# Mutations in a helical minibinder directed at calmodulin

Target, calmodulin 1: MSQVSPTQADQLTEEQIAEFKEAFSLFDKDGDGTITTKELGTVMRSLGQNPTEAELQDMINEVDADGNGTIDFPEFLTMMARKMKDTDSEEEIREAFRVFDKDGNGYISAAELRHVMTNLGEKLTDEEVDEMIREADIDGDGQVNYEEFVQMMTAK

Starting binder: SKEKIKKRLREIEKNALKIAKERGDKSAYYRIRWLFPYAMILVELYSENEEDDIRILWEVLIRLMRIFN

Modelled complex:
């Protein structure tokens, strides 16, 4: 564990490490401390996917630092802590929120959500847009503020 | 490159939504509906290579497992 305060954005806290350990256990079904292509495949099929062996191998290989065909927790943690464009996860969520909040008023309206979803190629009815808002809208004000968006992106 | 990962994310979304619908689980259905636009935005804004794409895929799988468990 780093000697830097756990509240600093570029550091993994003990809580974050514990969350990644729990995530690792979702794939390590037999608890032997590794994730194999077999275990990854089992998980993906339970999610309705039909991955090829090549896809399973690609996902494992990008994590597997020692090239033994399996992933241990240190390798998994290193991959999950990876920064894209030197950006931490807090900034990633904030920038995604700004994509939805076109007007910059701190809220995602149904109209803004519909616009973003259309640009992403998702076809939604007005009812489906309203239901998405309701799923994220803790305060019941008919819009999604930043805190509600963060909860949606980080909730267990 | 970005088109490859986006296509894979759309496939994953479609199949996950099918499971949520078959279960009648509306909360899971709409949590999935929020997850994938977020993942697409991350690809657009931050992914520069296959390693970034793979990290995004692992995050999506973790989130789906939590939604369904």

The site comprised methionine-rich hydrophobic pockets in both lobes of calmodulin, bordered by acidic residues. The binder's second helix placed Trp34 in the C-terminal lobe, its third placed Trp58 in the N-terminal lobe, and its first lay along the edge of the site.

All structures and outcomes were computed, and none was confirmed by experiment. Each mutant was built on the running best and compared with it, and its mutations were kept only where stated. Mutated residues belong to the binder, and their contact partners to calmodulin.

## Aspartate in place of Glu51

Glu51, in the third helix, packed against the target's Glu62 despite their like charges. The mutant underperformed in silico. Aspartate lost the packing but stayed near Glu62, so shortening the side chain probably sacrificed contact without relieving repulsion.

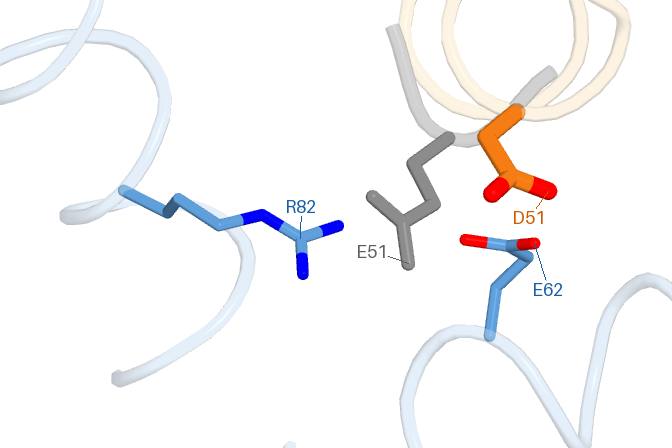
Aspartate in place of Glu51 with target Glu62 and Arg82; close-ups show old side chains in gray, new ones in orange and target residues in blue. Only one of the repeated predictions is pictured each time, with dashes for its possible hydrogen bonds; some don't hold up in repeat predictions, and the text doesn't count them.

## Phenylalanine in place of Asn15, histidine in place of Tyr46

Asn15, in the first helix, hydrogen-bonded to Gln49 and the Gly48 backbone. Tyr46, in the second, rested on Met84, Lys85, Thr87, Glu92 and Glu95. Predicted affinity decreased. Phe15 exchanged hydrogen bonds for packing along Ser46 to Gly48, while His46 retained only Glu92 packing and a hydrogen bond to Glu95. Either the missing bonds or the smaller, more polar ring could have been responsible.

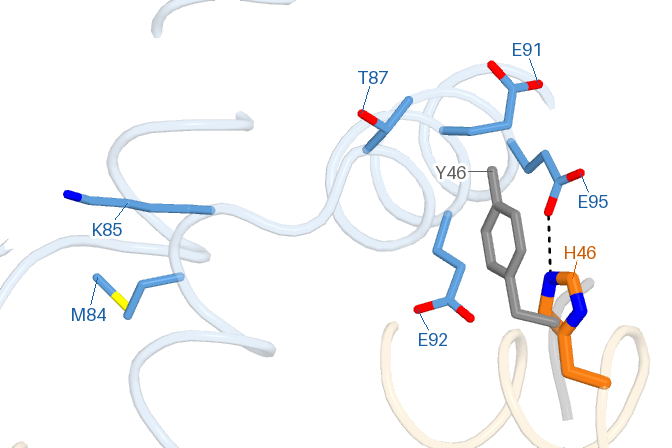
Histidine in place of Tyr46, with target Met84, Lys85, Thr87, Glu92 and Glu95.

## Histidine in place of Glu13, phenylalanine in place of Trp34

Glu13 lay near the like-charged Glu122. Trp34 filled the pocket around Phe100, Leu113 and Phe149 and hydrogen-bonded to the Met132 backbone. The calculation disfavored the pair. His13 only grazed Glu122, and Phe34 lost the hydrogen bond and its reach to Phe100, Ile108, Leu113 and Val144. An underfilled pocket was the likelier cause, although neither mutation was tested alone.

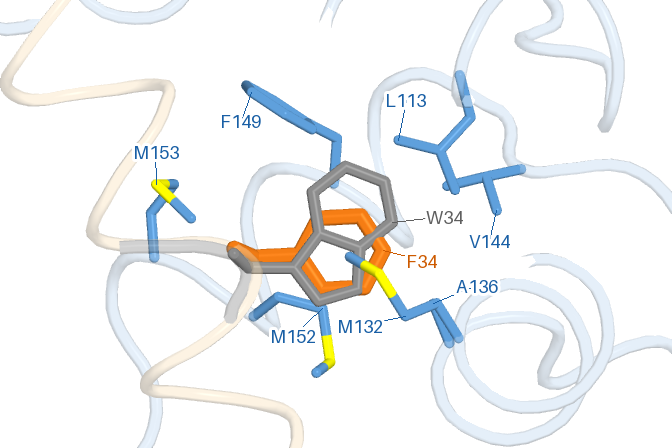
Phenylalanine in place of Trp34, with target Leu113, Met132, Val144 and Phe149.

## Glutamine in place of Arg63

Arg63, in the third helix, donated a hydrogen bond to the Met153 backbone. Computed binding was essentially unchanged, and the mutation was not kept. Gln63 leaned on Thr154 instead, suggesting that the original bond was replaceable.

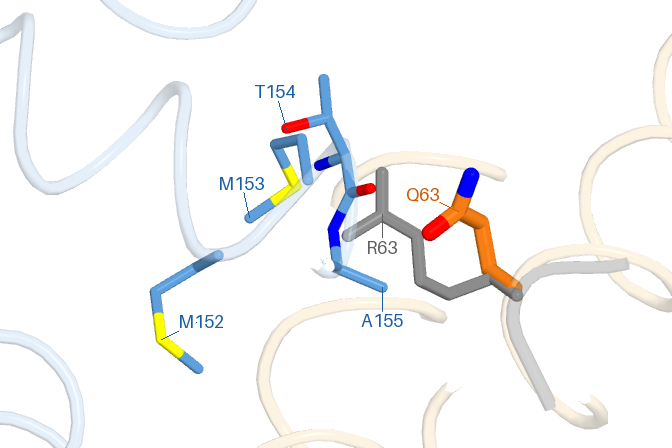
Glutamine in place of Arg63, with target Met152 to Ala155.

## Glutamine in place of Glu13, alanine in place of Pro37, phenylalanine in place of Tyr46

Glu13 faced Glu122, Pro37 touched Met117 and Leu120, and Tyr46 lay between Met84 and Glu95. Predicted affinity increased greatly, and this mutant became the running best. Gln13 removed a like-charge pairing, Ala37 kept the Met117 contact, and Phe46 preserved all the tyrosine's packing. Reduced repulsion, a more regular second helix without proline, and a less polar ring were all plausible contributors, but could not be separated.

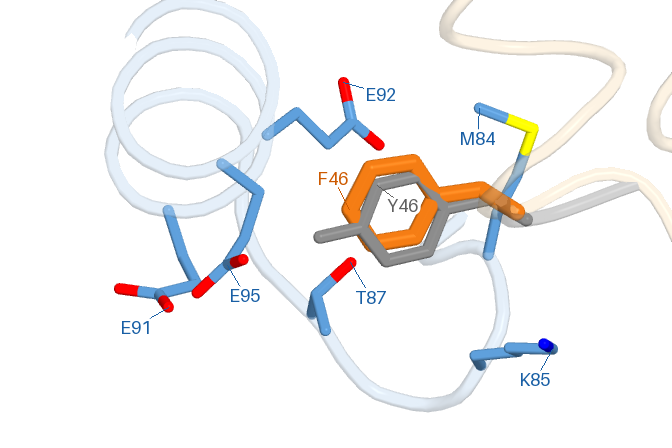
Phenylalanine in place of Tyr46, with target Met84, Lys85, Thr87, Glu92 and Glu95.

## Methionine in place of Glu59

Glu59, in the third helix, packed against Met80. The substitution was computed to be strongly unfavorable. The new methionine found no stable partner, and the binder's Arg63 lost a hydrogen bond to the Met152 backbone. These modest changes did not explain so large an effect.

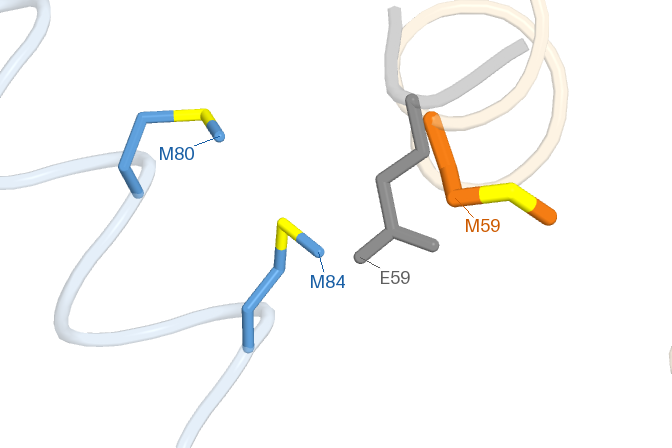
Methionine in place of Glu59, with target Met80 and Met84.

## Asparagine in place of Tyr30, isoleucine in place of Arg33, phenylalanine in place of Trp34

Tyr30 covered Glu128, Glu131, Met132 and Glu135, Arg33 formed a salt bridge with Glu122, and Trp34 occupied the C-terminal pocket. Computed binding went down sharply. No reliable binding arrangement emerged, perhaps because neighboring supports on the second helix were weakened together.

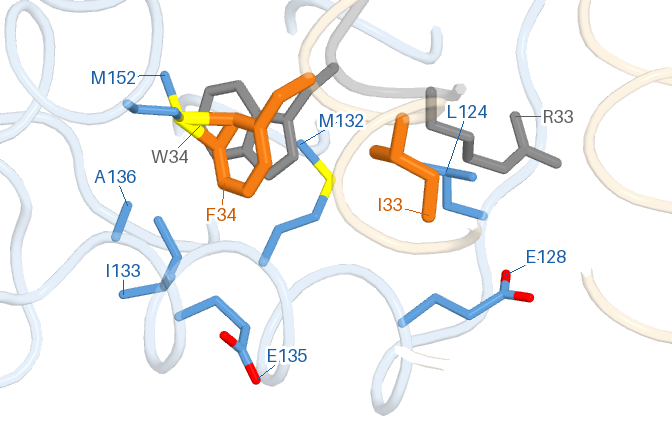
Phenylalanine in place of Trp34 and isoleucine in place of Arg33, with target Leu124, Glu128, Met132 and Ala136.

## Asparagine in place of Ser27

Ser27, early in the second helix, hydrogen-bonded to Glu135. The calculation showed no clear preference, so serine stayed. Asparagine maintained the bond and added some packing on Glu135, suggesting that either small donor sufficed.

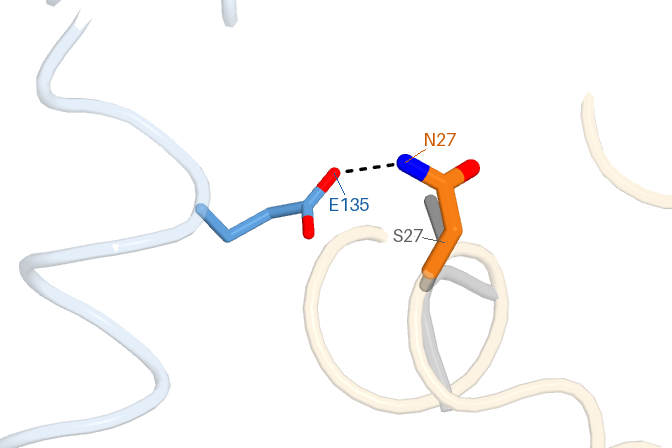
Asparagine in place of Ser27, with target Glu135.

## Arginine in place of Gln13, glutamate in place of Arg31, lysine in place of Glu51

Gln13 scarcely reached Glu122, Arg31 lay against Glu135 and Met152, and Glu51 touched Arg82 near Glu62. The mutant underperformed badly in silico. Arg13 gained a salt bridge to Glu122 and Lys51 packed on Glu62, but Glu31 brought negative charge beside Glu135. That repulsion may have outweighed the other changes.

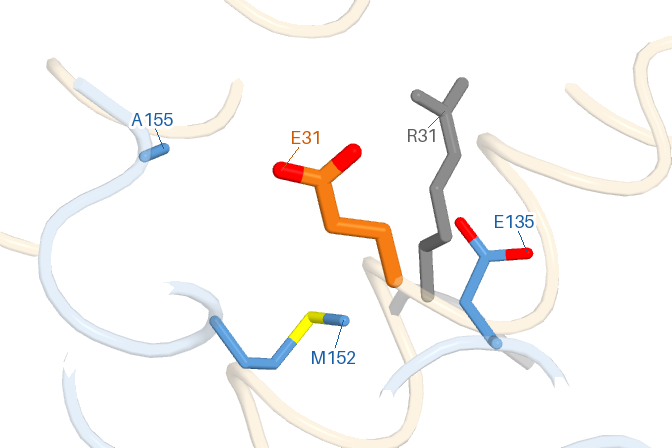
Glutamate in place of Arg31, with target Glu135, Met152 and Ala155.

## Glutamine in place of Arg31, proline in place of Leu61

Arg31 contacted Glu135 and Met152, while Leu61 packed on Phe27 and Met44 in the N-terminal lobe. Predicted affinity decreased steeply. Gln31 hydrogen-bonded to Glu135 but left Met152, and Pro61 retained only Phe27. Both the lost positive charge and proline's tendency to disrupt helices could have contributed.

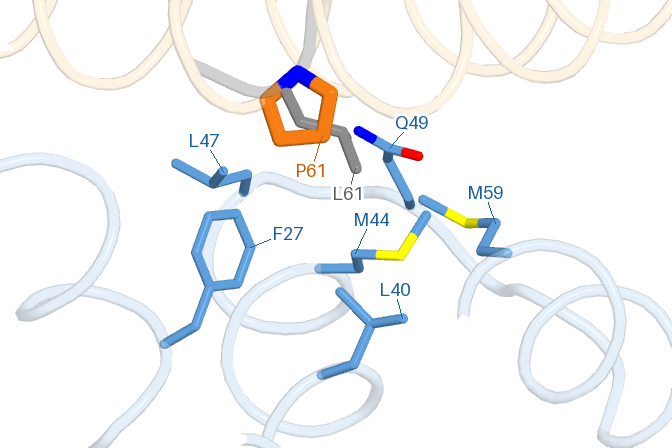
Proline in place of Leu61, with target Phe27, Leu40, Met44 and Met59.

## Valine in place of Arg31, methionine in place of Leu42, glutamate in place of Arg63

Arg31 spanned Glu135 and Met152, Leu42 touched Met84 and Glu92, and Arg63 bonded to the backbones of Met152 and Met153. The combination was heavily disfavored by the calculation. Val31 kept both contacts, Met42 lost Met84, and Glu63 made neither bond. Removing two arginines probably suited this acidic target poorly.

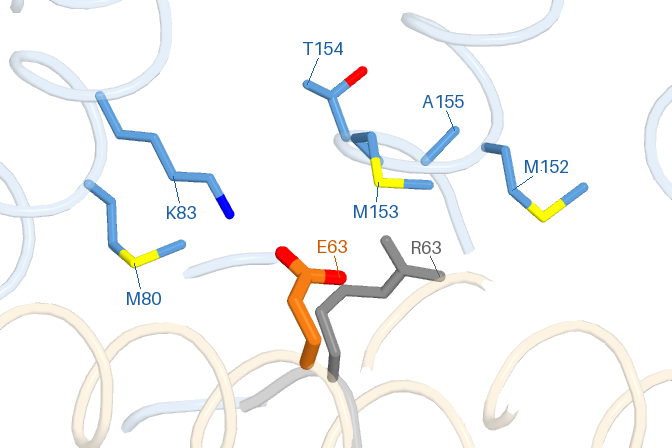
Glutamate in place of Arg63, with target Met80, Lys83 and Met152 to Ala155.

## Methionine in place of Arg31

Arg31's contacts were again Glu135 and Met152. With this single mutation, computed binding went down substantially. Met31 touched only Glu135, and the binder's Trp34 lost contact with Met153. Since glutamate, glutamine and valine had also appeared in poorer mutants, positive charge near Glu135 seemed to matter more than packing alone.

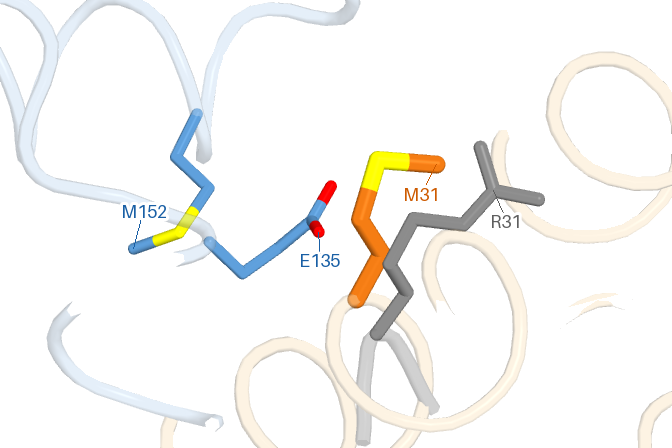
Methionine in place of Arg31, with target Glu135 and Met152.

## Serine in place of Ile12, asparagine in place of Tyr30, tryptophan in place of Ala37

Ile12 rested on Gln49, Tyr30 on the helix bearing Met132, and Ala37 on Met117. These mutations were computed to be highly unfavorable. The binder's placement became uncertain. Tryptophan may have crowded a small space, while the shorter residues presumably gave up packing.

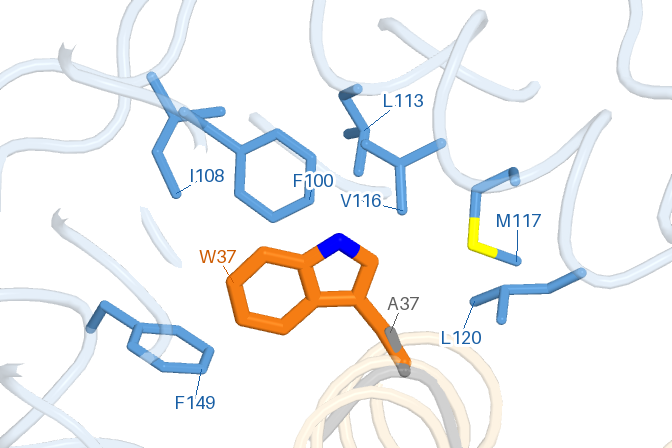
Tryptophan in place of Ala37, with target Phe100, Leu113, Met117 and Leu120.

## Tyrosine in place of Phe36, arginine in place of Ile62

Phe36, in the second helix, had no persistent partner, whereas Ile62 sat among Ala23, Phe27, Phe76 and Met80. The mutant outperformed the running best in silico and replaced it. The binder shifted, with Tyr36 hydrogen-bonding to the Leu120 backbone and packing on Glu122. Arg62 reached Met84 and Lys85 and formed a salt bridge with Asp86. Either new polar contact might have explained the gain.

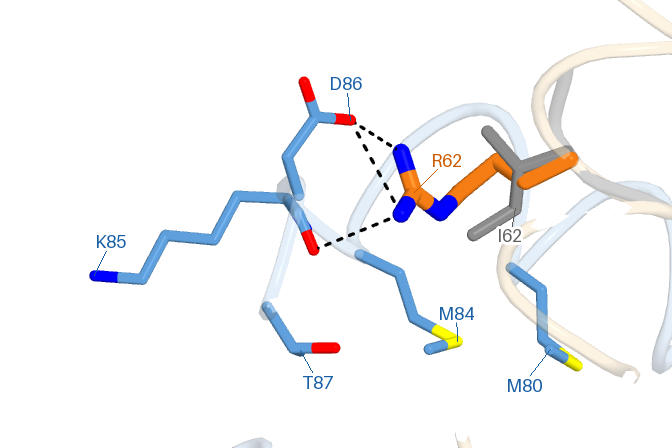
Arginine in place of Ile62, the old binder superposed on the new pose, with target Met80, Met84, Lys85 and Asp86.

## Arginine in place of Trp34, methionine in place of Glu51

Trp34 still filled its pocket, and Glu51 now had no lasting contact. Predicted affinity decreased drastically. No dependable pose was obtained, most plausibly because a charged side chain was ill suited to the hydrophobic cavity.

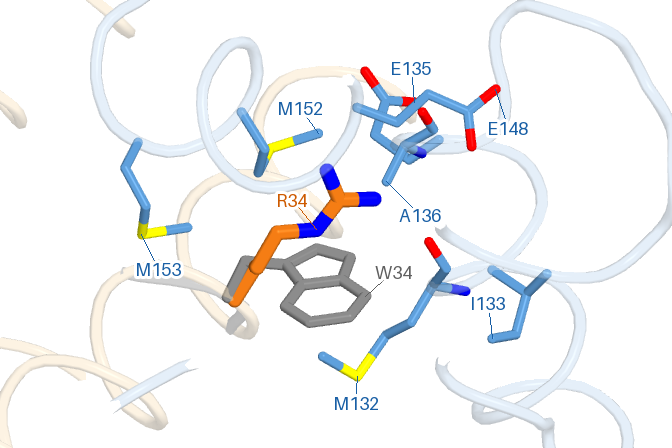
Arginine in place of Trp34, superposed on the earlier design's pose, with target Met132, Ala136, Met152 and Met153.

## Tryptophan in place of Tyr36, leucine in place of Tyr38, phenylalanine in place of Leu57

Tyr36 bonded to the Leu120 backbone. Tyr38 bonded to Asp88 and packed on Ile93, Ala96, Phe149 and Met153, while Leu57 lacked a consistent partner. The calculation strongly disfavored this mutant. In a shifted pose, Trp36 disengaged and Leu38 retained only Met153. Phe57 reached Ala23 and Leu26, apparently too little to compensate for both tyrosines.

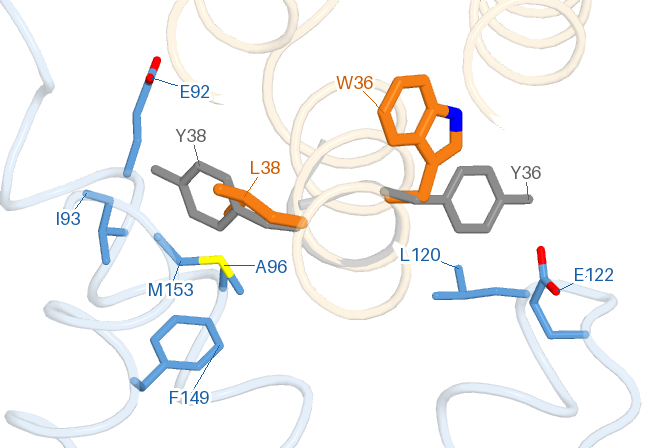
Leucine in place of Tyr38 and tryptophan in place of Tyr36, with target Ile93, Ala96, Leu120, Glu122 and Met153.

## Isoleucine in place of Arg62

Arg62 lay along Met80, Met84 and Lys85 and paired with Asp86. Computed binding went up, making this the running best. The pose shifted and isoleucine returned to Ala23, Phe27 and Phe76, suggesting that hydrophobic packing was worth more than the salt bridge. Tyr36 was now the only difference from the design that preceded Arg62, so the net gain could be assigned to it.

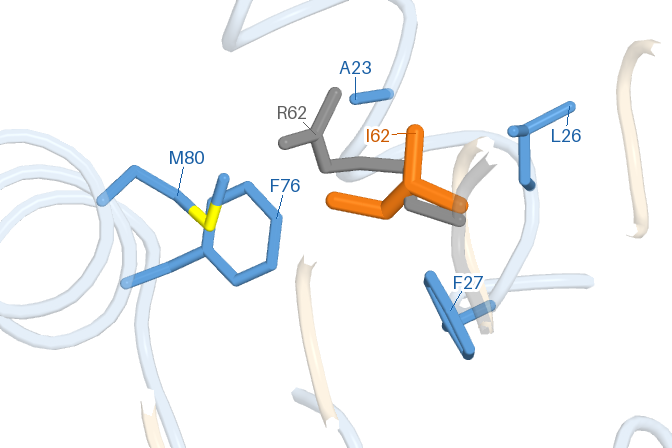
Isoleucine in place of Arg62, the old binder superposed on the new pose, with target Ala23, Phe27, Phe76 and Met80.

## Serine in place of Trp34, phenylalanine in place of Trp58, glutamine in place of Arg63

Trp34 anchored the C-terminal lobe. Trp58 filled the N-terminal pocket around Phe27, Leu40, Val63 and Phe76, bonding to the backbone of the target's Met59. Arg63 bonded to the Met152 and Ala155 backbones. The mutant underperformed severely in silico and could not be placed with confidence. Because Gln63 had been tolerated earlier, shrinking the anchors was the probable cause.

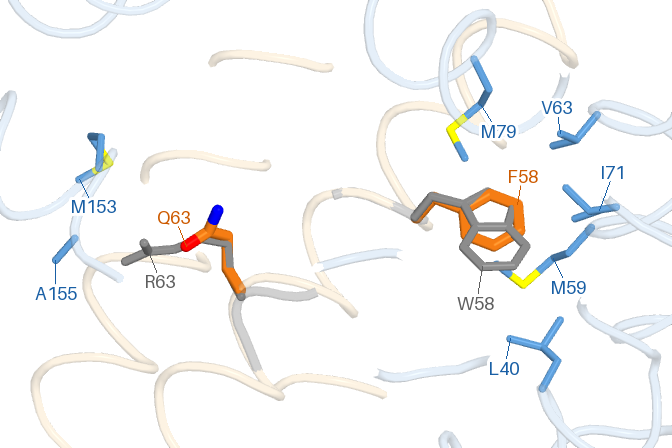
Phenylalanine in place of Trp58 and glutamine in place of Arg63, superposed on the earlier design's pose, with target Leu40, Met59, Val63 and Met153.

## Leucine in place of Ala16, phenylalanine in place of Glu51

Ala16 brushed Leu47 and Gln49, and Glu51, though near Glu62, now formed a salt bridge with Arg82. The pair was computed to be unfavorable. Leu16 packed on Leu47 and Phe51 on Met79, but the salt bridge disappeared, as did the first helix's hydrogen bonds to Gln49. The added packing apparently did not repay those losses.

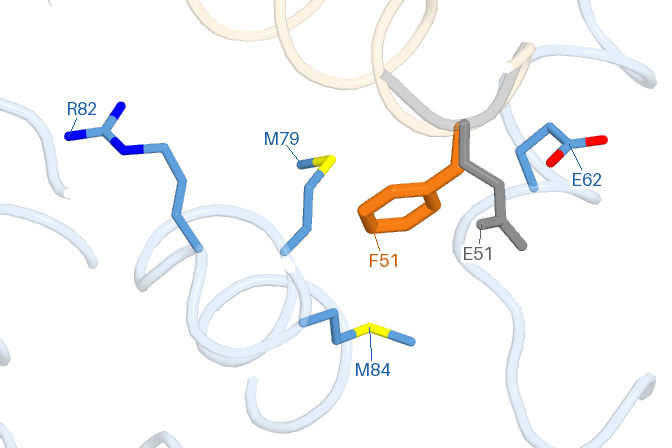
Phenylalanine in place of Glu51, with target Glu62, Met79, Arg82 and Met84.

## The final design and the preferences of the site

The best design carried Gln13, Tyr36, Ala37 and Phe46. It was strongly favored over the start by the calculation, and its interface was predicted with confidence.

Final binder: SKEKIKKRLREIQKNALKIAKERGDKSAYYRIRWLYAYAMILVELFSENEEDDIRILWEVLIRLMRIFN

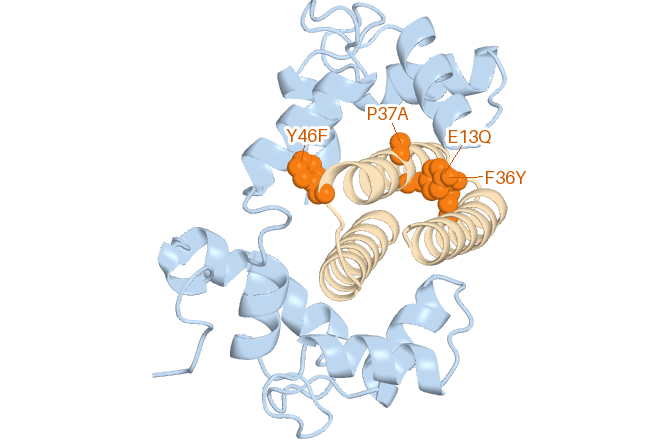
The final complex, with calmodulin in pale blue, the binder in pale orange and side chains differing from the start as orange spheres.

The predictions favored a large aromatic anchor in each lobe, the binder's Trp34 and Trp58, each combining deep packing with a backbone hydrogen bond, although both were only mutated alongside other residues. Tyr30, Tyr38, Leu61 and Ile62 supplied the surrounding packing, with isoleucine preferred to arginine at 62. At the rim, the calculations favored arginine at 31 beside the target's Glu135, tyrosine at 36 to reach the Leu120 backbone, and glutamate at 51 and 59 over the alternatives tried. Neutral Gln13, small Ala37 and aromatic Phe46 were favored as a set, while positions 27 and 63 tolerated asparagine and glutamine, respectively.

The changes to avoid, on these predictions, were smaller or charged anchors, loss of the positive charge at 31 and, less certainly, bulk at 37 or proline within the third helix.